The target is a DUF1540 domain-containing protein from Clostridium: MSKKLRCGAEHCYNNVNNFCIANVIHVGGTDAYTSPETACNTFVEKTDIRGTSHFINRNLLGGFRQLFSHQTVEMAPRVDCDAENCTYNVNKICGAEYVEIHGENATTSEKTQCETFR

The starting design is a 79-residue minibinder: SKKIARQFIKLLKAALKGKPLSKKVKKDLKEIERLAKAYENDEISEYELMEKMADIGDGNFQLHEAMMEAIRKGVKLKQ

The site centers on a hydrophobic, helical stretch of the target that includes Leu60, Leu61, Phe64, Leu67 and Phe68, bordered by loop residues such as Tyr13, Val16, Phe55 and Arg58. The binder meets it with helices 1, 3 and 4.

All structures and outcomes here are computed rather than measured. Each candidate makes one or more swaps in the baseline, the best binder design so far, and is compared with it.

## Candidate 1: A5K+K78L

Binder Ala5, in helix 1, rests on target Phe68. Binder Lys78, in helix 4, hydrogen-bonds to the target backbone at Gln66, Leu67 and Ser69. Does binding go up, down or stay flat after A5K+K78L?

Prediction: Down.

No reliable bound structure emerges. Leucine's side chain cannot make those hydrogen bonds, and lysine may crowd position 5, so either swap could be responsible.

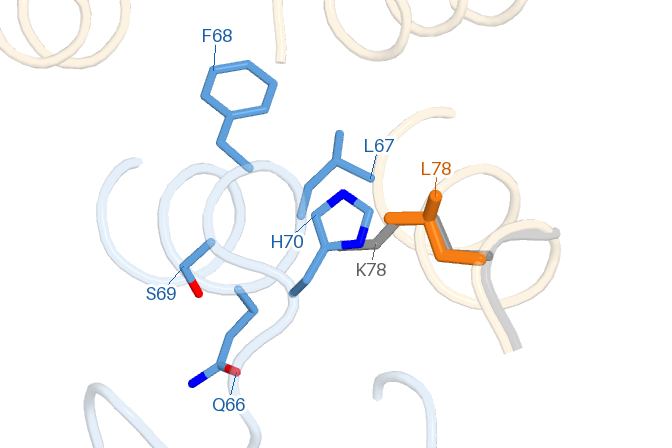
K78L beside target residues Gln66 through His70, with the old side chain gray, the new one orange and the target blue. Only one of the repeated predictions is pictured each time, with dashes for its possible hydrogen bonds; some don't hold up in repeat predictions, and the text doesn't count them.

## Candidate 2: D58N

Binder Asp58, in helix 3, grazes target Phe55 and Leu60. True or false: D58N would favor binding.

Prediction: False; binding would be about the same.

Asparagine keeps both light contacts, and binder Phe61 gains one with target Thr52. The negative charge seems dispensable here.

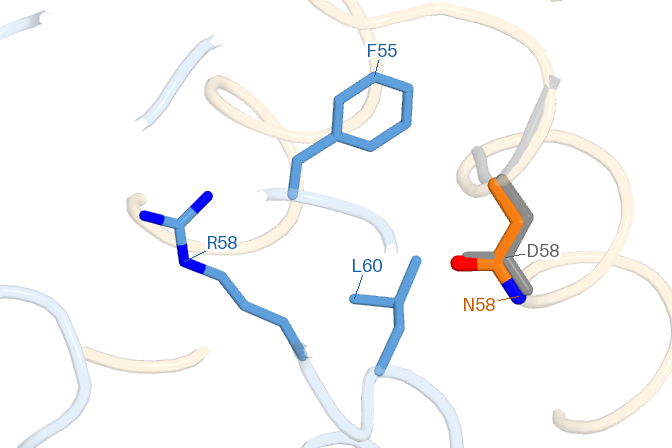
D58N near target Phe55, Arg58 and Leu60.

## Candidate 3: M53F+R72G

Binder Met53, in helix 3, lies against target Phe64 and Phe68. Binder Arg72, in helix 4, hydrogen-bonds to target Tyr13's backbone and touches the like-charged Lys46. Is M53F+R72G bad news for binding?

Prediction: No, it is neutral news.

The phenylalanine keeps only target Phe64, while glycine's backbone bonds to target Asn17. Losses may be offset by that bond or by reduced charge repulsion.

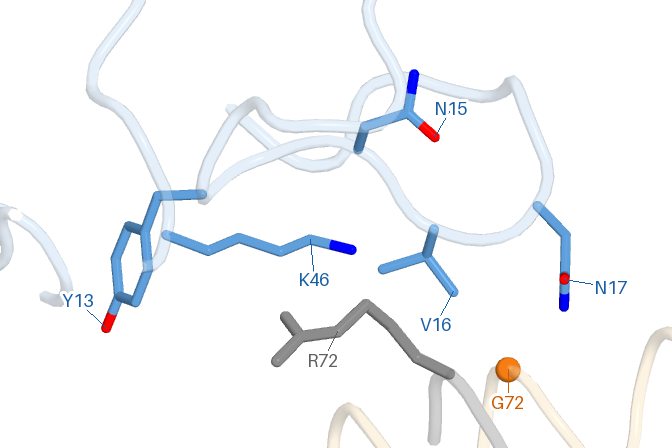
R72G near target Tyr13, Asn17 and Lys46.

## Candidate 4: E46T+G74I

Binder Glu46, in helix 3, leans on target Phe68, and binder Gly74, in helix 4, skims target Leu67. Up, down or flat: where does E46T+G74I take binding?

Prediction: Down.

The binder's placement becomes uncertain. Threonine may be too short to reach the target, or isoleucine too bulky for glycine's space.

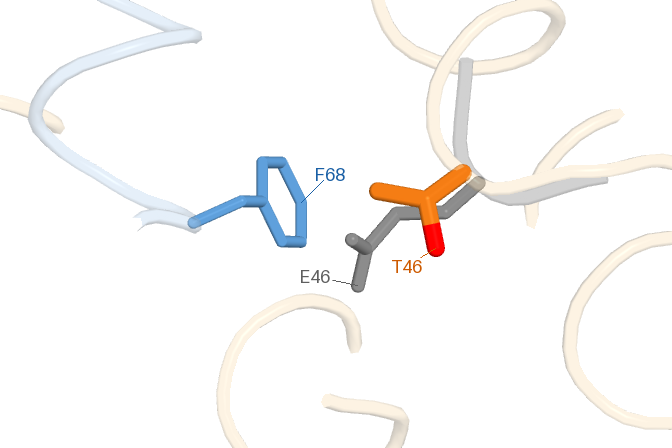
E46T beside target Phe68.

## Candidate 5: R72H

Binder Arg72 bonds to target Tyr13's backbone while holding a positive charge near target Lys46. True or false: R72H would improve on the baseline.

Prediction: False; binding would be essentially unaffected.

Histidine preserves the bond and now rests on target Val16 instead of Tyr13 and Lys46. Being mostly uncharged, it should ease repulsion, but that alone appears insufficient.

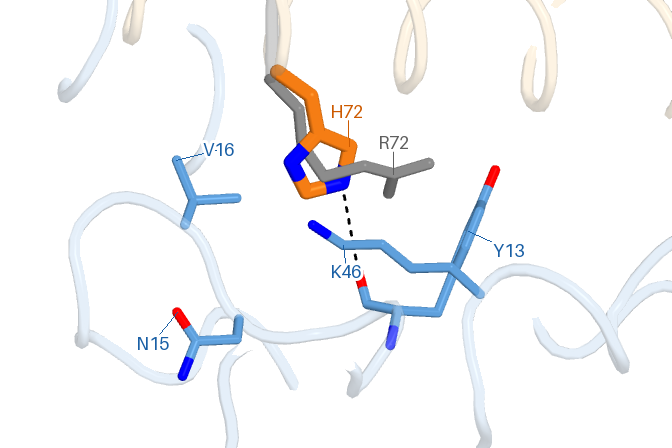
R72H near target Tyr13, Val16 and Lys46.

## Candidate 6: Q7M+R72H

Binder Gln7, in helix 1, has no lasting target contact, while binder Arg72 meets target Tyr13 and Lys46. Is Q7M+R72H bad news for binding?

Prediction: No, good news: binding rises, and both swaps enter the baseline.

Methionine brushes target Leu67, and histidine retains the backbone bond to target Tyr13. Since R72H alone is neutral, Q7M appears to make the difference, at least alongside histidine. A nonpolar side chain may better suit the edge of this hydrophobic patch.

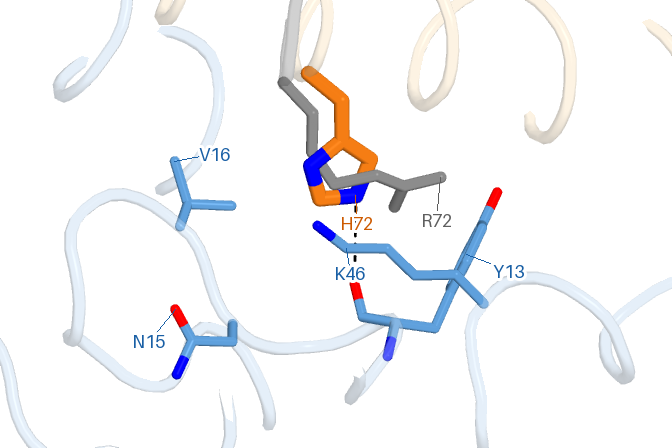
R72H with target Tyr13, Asn15, Val16 and Lys46.

## Candidate 7: F8V

Binder Phe8, in helix 1, presses against target Phe64 and Leu67. Is binding up, down or flat after F8V?

Prediction: Up, by a large margin. F8V joins the baseline.

Valine contacts target Phe68 instead. In helix 4, binder Ile71 gains target Val16, and binder His72 settles against target Tyr13. The bulky ring may have kept the helices from seating well, whereas valine stays hydrophobic in less space.

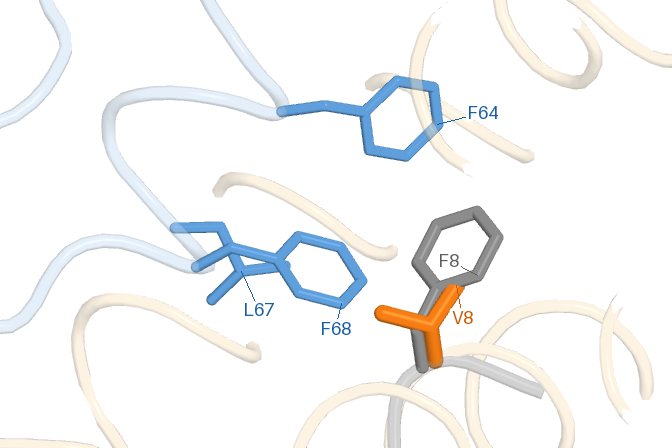
F8V beside target Phe64, Leu67 and Phe68.

## Candidate 8: D58L+Q79S

Binder Asp58 just reaches target Leu60, and the binder's terminal Gln79 hydrogen-bonds to target Asn17. True or false: D58L+Q79S would favor binding.

Prediction: False; binding would hardly change.

Leucine only skims target Phe55, Arg58 and Leu60, serine drops the hydrogen bond, and binder Glu65 loses a salt bridge to target Arg58. These polar links may be worth little, or leucine may compensate.

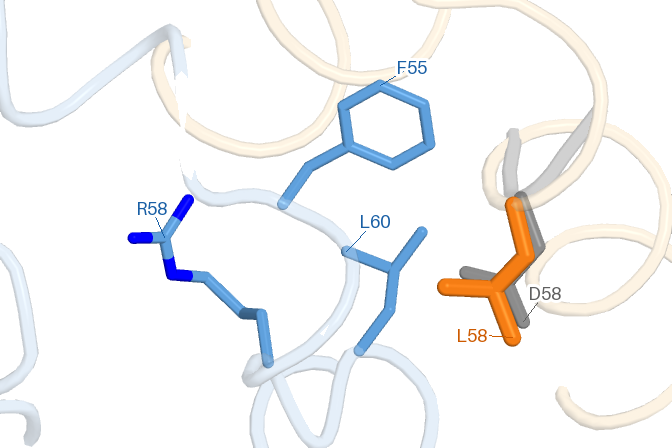
D58L near target Phe55, Arg58 and Leu60.

## Candidate 9: M53S

Binder Met53 spans target Phe64 and Phe68. Is M53S bad news for binding?

Prediction: Yes, binding suffers greatly.

The complex has no dependable arrangement. Small, polar serine probably cannot cover the aromatic rings as methionine's long, flexible side chain does.

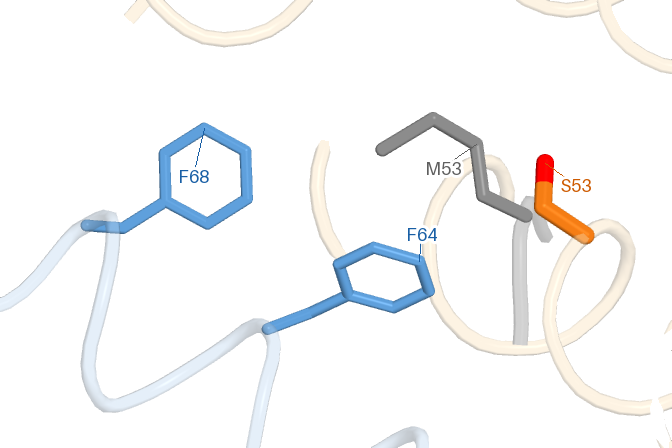
M53S beside target Phe64 and Phe68.

## Candidate 10: H72Y+K78M

Both binder residues hydrogen-bond to the target backbone: His72 at Tyr13, and Lys78 at Gln66, Leu67 and Ser69. Does H72Y+K78M send binding up, down or leave it flat?

Prediction: Far down.

Tyrosine lies against target Val16 and methionine against target His70, with all those bonds gone. Their loss is a plausible cause, though the swaps' effects cannot be separated.

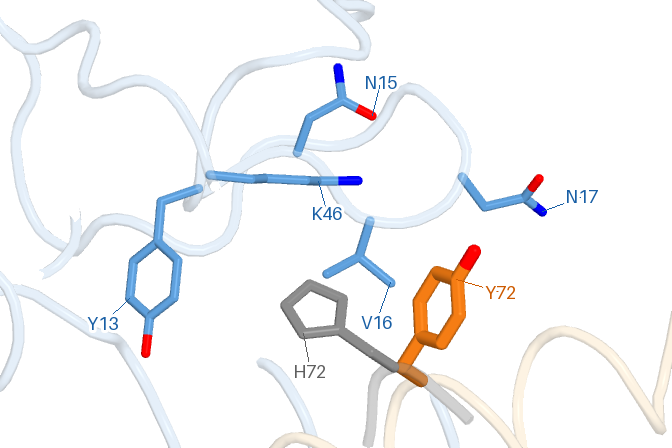
H72Y near target Tyr13, Val16 and Lys46.

## Candidate 11: G57S+D58L

Binder Gly57 and Asp58, in helix 3, both graze target Leu60. True or false: G57S+D58L would strengthen binding.

Prediction: False; it would weaken binding.

Serine still grazes target Leu60 and leucine meets it more fully, but binder Met67 loses it. D58L is tolerated in candidate 8, so serine's added bulk, alone or beside leucine, may disturb the fit.

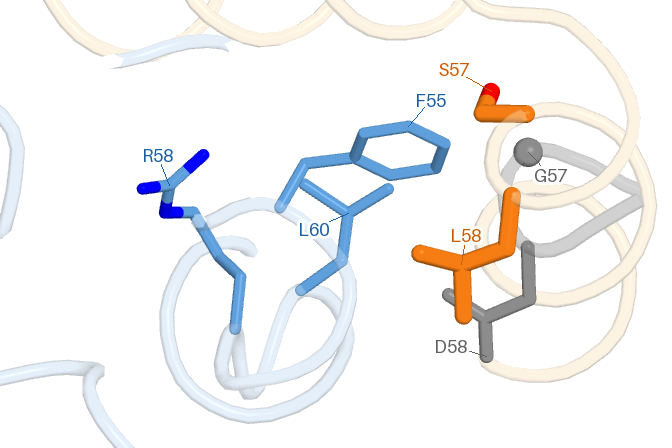
G57S+D58L near target Phe55, Arg58 and Leu60.

## Candidate 12: D58N+F61P

Binder Asp58 lightly touches target Leu60, while binder Phe61, in helix 4, has no consistent target partner in this baseline. Is D58N+F61P bad news for binding?

Prediction: No, binding rises, and both swaps are carried forward.

Proline nestles against target Phe55 and asparagine brushes Phe55 and Leu60, although binder Glu65 loses polar links to target Tyr13 and Arg58. Proline often suits the start of a helix and may brace this one. D58N's earlier neutrality points toward F61P without isolating it.

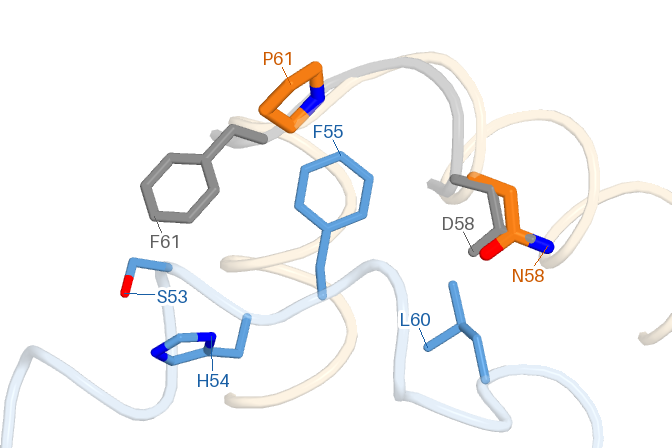
D58N+F61P near target Ser53, His54, Phe55 and Leu60.

## Candidate 13: I32V

Binder Ile32, in helix 2, lies outside the interface. Up, down or flat: how does binding fare with I32V?

Prediction: Flat.

Valine also stays clear of the target, and the fold presumably tolerates losing a methyl group.

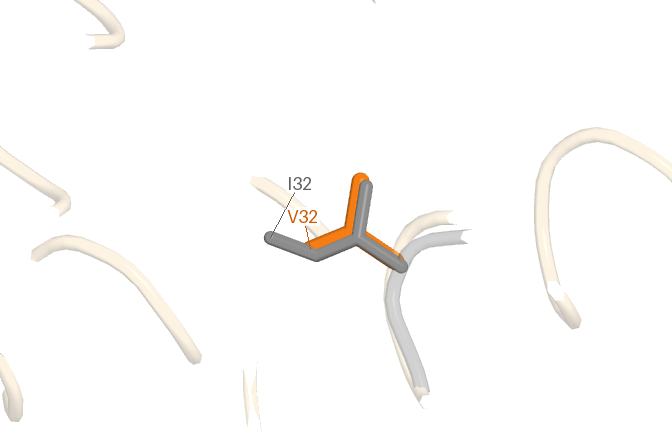
I32V, with no target residue near enough to show.

## Candidate 14: L49I+G59K

In binder helix 3, Leu49 touches target Phe68, while Gly59 has no regular target contact. True or false: L49I+G59K would favor binding.

Prediction: False; it would disfavor binding.

Neither replacement holds a target contact. Isoleucine's different branching may cost the packing on target Phe68, or lysine may strain a helix end that suits glycine.

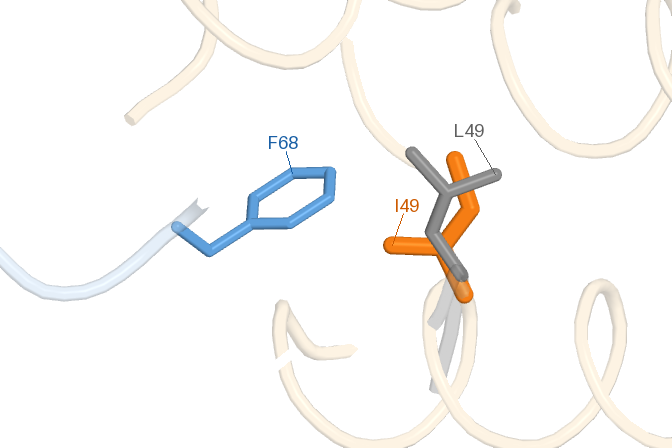
L49I near target Phe68.

## Candidate 15: A54L+A70L

Binder Ala54, in helix 3, fits against target Leu60 and Leu61. Binder Ala70, in helix 4, just reaches target Leu67. Is A54L+A70L bad news for binding?

Prediction: Yes, binding falls steeply.

The binder cannot be placed with confidence. Leucine matches the surface chemically, but one or both positions probably lack room for it.

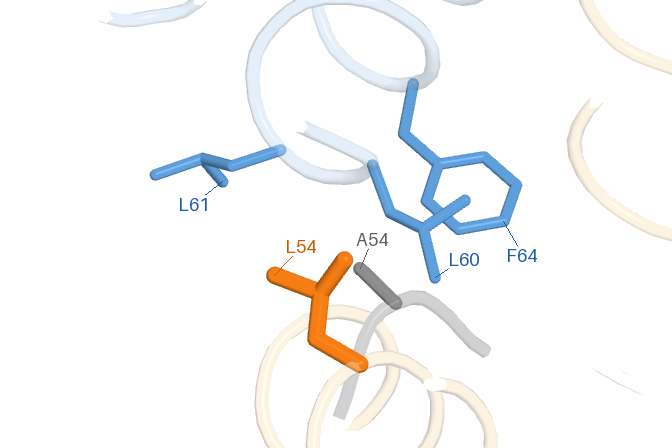
A54L beside target Leu60, Leu61 and Phe64.

## Candidate 16: M53L+I71Q

Binder Met53 covers target Phe64 and Phe68, and binder Ile71 sits against target Val16, Gly63 and Phe64. Is binding up, down or flat with M53L+I71Q?

Prediction: Sharply down.

Leucine keeps only target Phe64. Glutamine hydrogen-bonds to target Arg58 and the Leu60 backbone but leaves Val16, while binder Met68 loses target Ile21 and Leu60. The new bonds apparently cannot repay the hydrophobic packing lost with this pair.

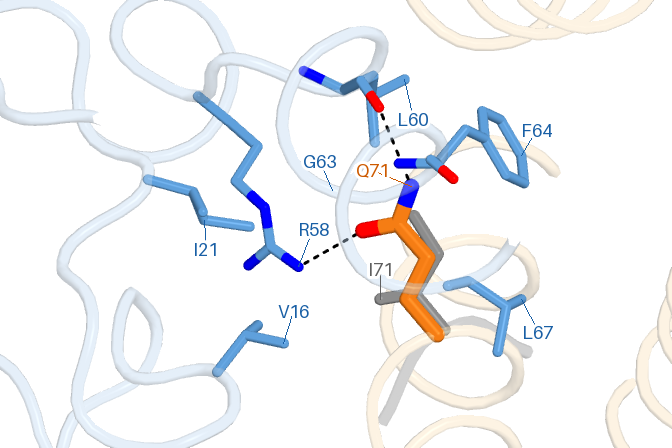
I71Q among target Val16, Arg58, Leu60, Gly63 and Phe64.

## Candidate 17: E33I

Binder Glu33, in helix 2, does not engage the target. True or false: E33I would help binding.

Prediction: False; binding would stay about level.

Isoleucine finds no target partner either, so its hydrophobic surface likely adds nothing to the interface.

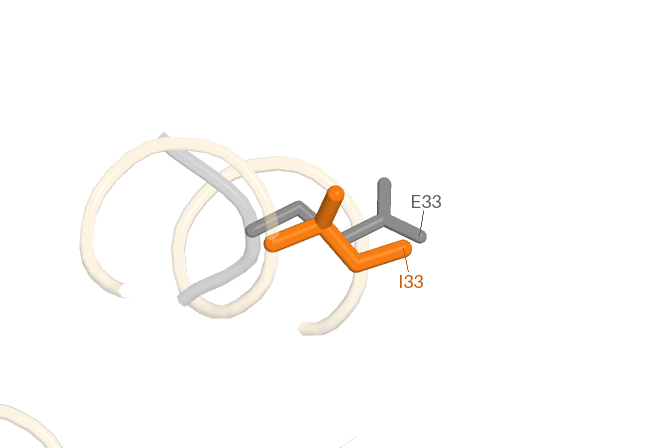
E33I, with no target residue close enough to draw.

## Candidate 18: S1F+A5G

The binder's terminal Ser1 skims target Phe68, and binder Ala5 rests on the same residue. Is S1F+A5G bad news for binding?

Prediction: No, the news is neutral.

Phenylalanine grazes target His70, glycine loses alanine's contact, and binder His72 loses its packing against target Tyr13. These contacts may be minor, or the swaps may cancel out.

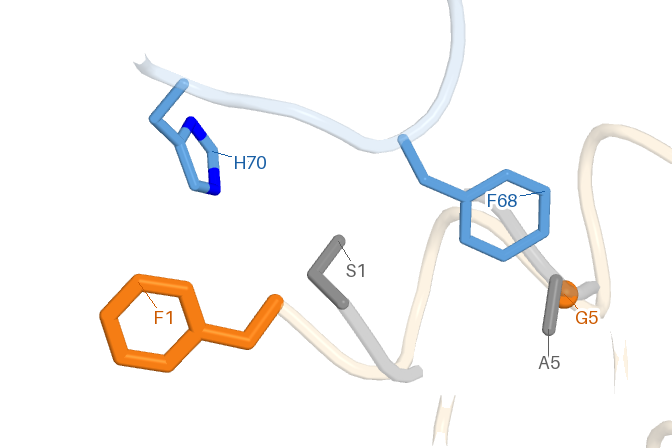
S1F+A5G near target Phe68 and His70.

## Candidate 19: I71D

Binder Ile71 is tucked against target Val16, Gly63 and Phe64. Up, down or flat: what happens to binding after I71D?

Prediction: Down, by a large margin.

No trustworthy bound arrangement results. Aspartate would bring a charge into nonpolar surroundings, probably paying to shed water while filling less space.

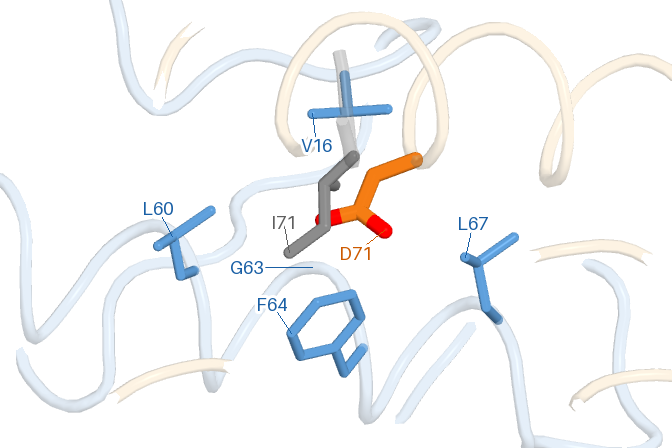
I71D among target Val16, Leu60, Gly63, Phe64 and Leu67.

## What the target wants

The overall best is candidate 12, which carries Q7M+F8V+D58N+F61P+R72H and is predicted to bind far better than the starting design, with a confidently modelled interface: SKKIARMVIKLLKAALKGKPLSKKVKKDLKEIERLAKAYENDEISEYELMEKMADIGNGNPQLHEAMMEAIHKGVKLKQ

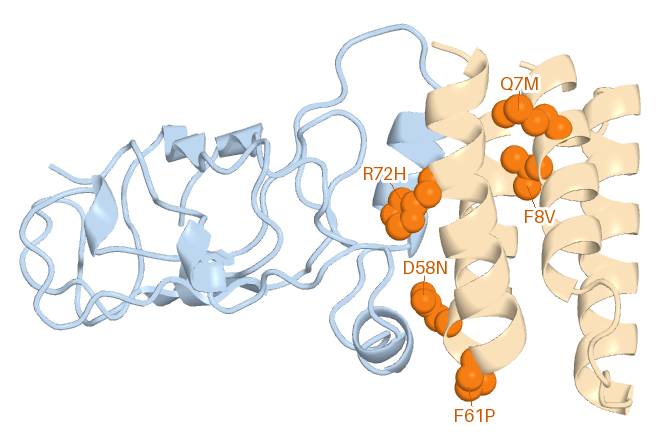
The whole final complex, with the target pale blue, the binder pale orange and side chains that differ from the start as orange spheres.

The predictions favor a hydrophobic face with carefully sized side chains. Binder Ile4, Val8, Leu49, Met50 and Met53 gather around target Phe68, while binder Ala54, Met67, Met68 and Ile71 cover the patch around target Leu60 and Phe64. Position 8 does much better with valine than phenylalanine, position 53 appears to need a large nonpolar side chain, and position 71 favors isoleucine over the polar replacements tried.

At the rim, the predictions favor keeping binder Lys78 and His72, which hydrogen-bond to the target backbone, although position 72 tolerates some variety. They also favor methionine at 7, near target Leu67, and proline at 61 paired with asparagine at 58, near target Phe55.

They argue against serine at 53 and aspartate at 71. Less certainly, because the swaps come in pairs, they discourage enlarging binder Ala54, Gly57, Gly59, Ala70 or Gly74, replacing binder Glu46 or Leu49, and making position 78 nonpolar. The swaps tried in helix 2, outside the interface, bring no predicted gain.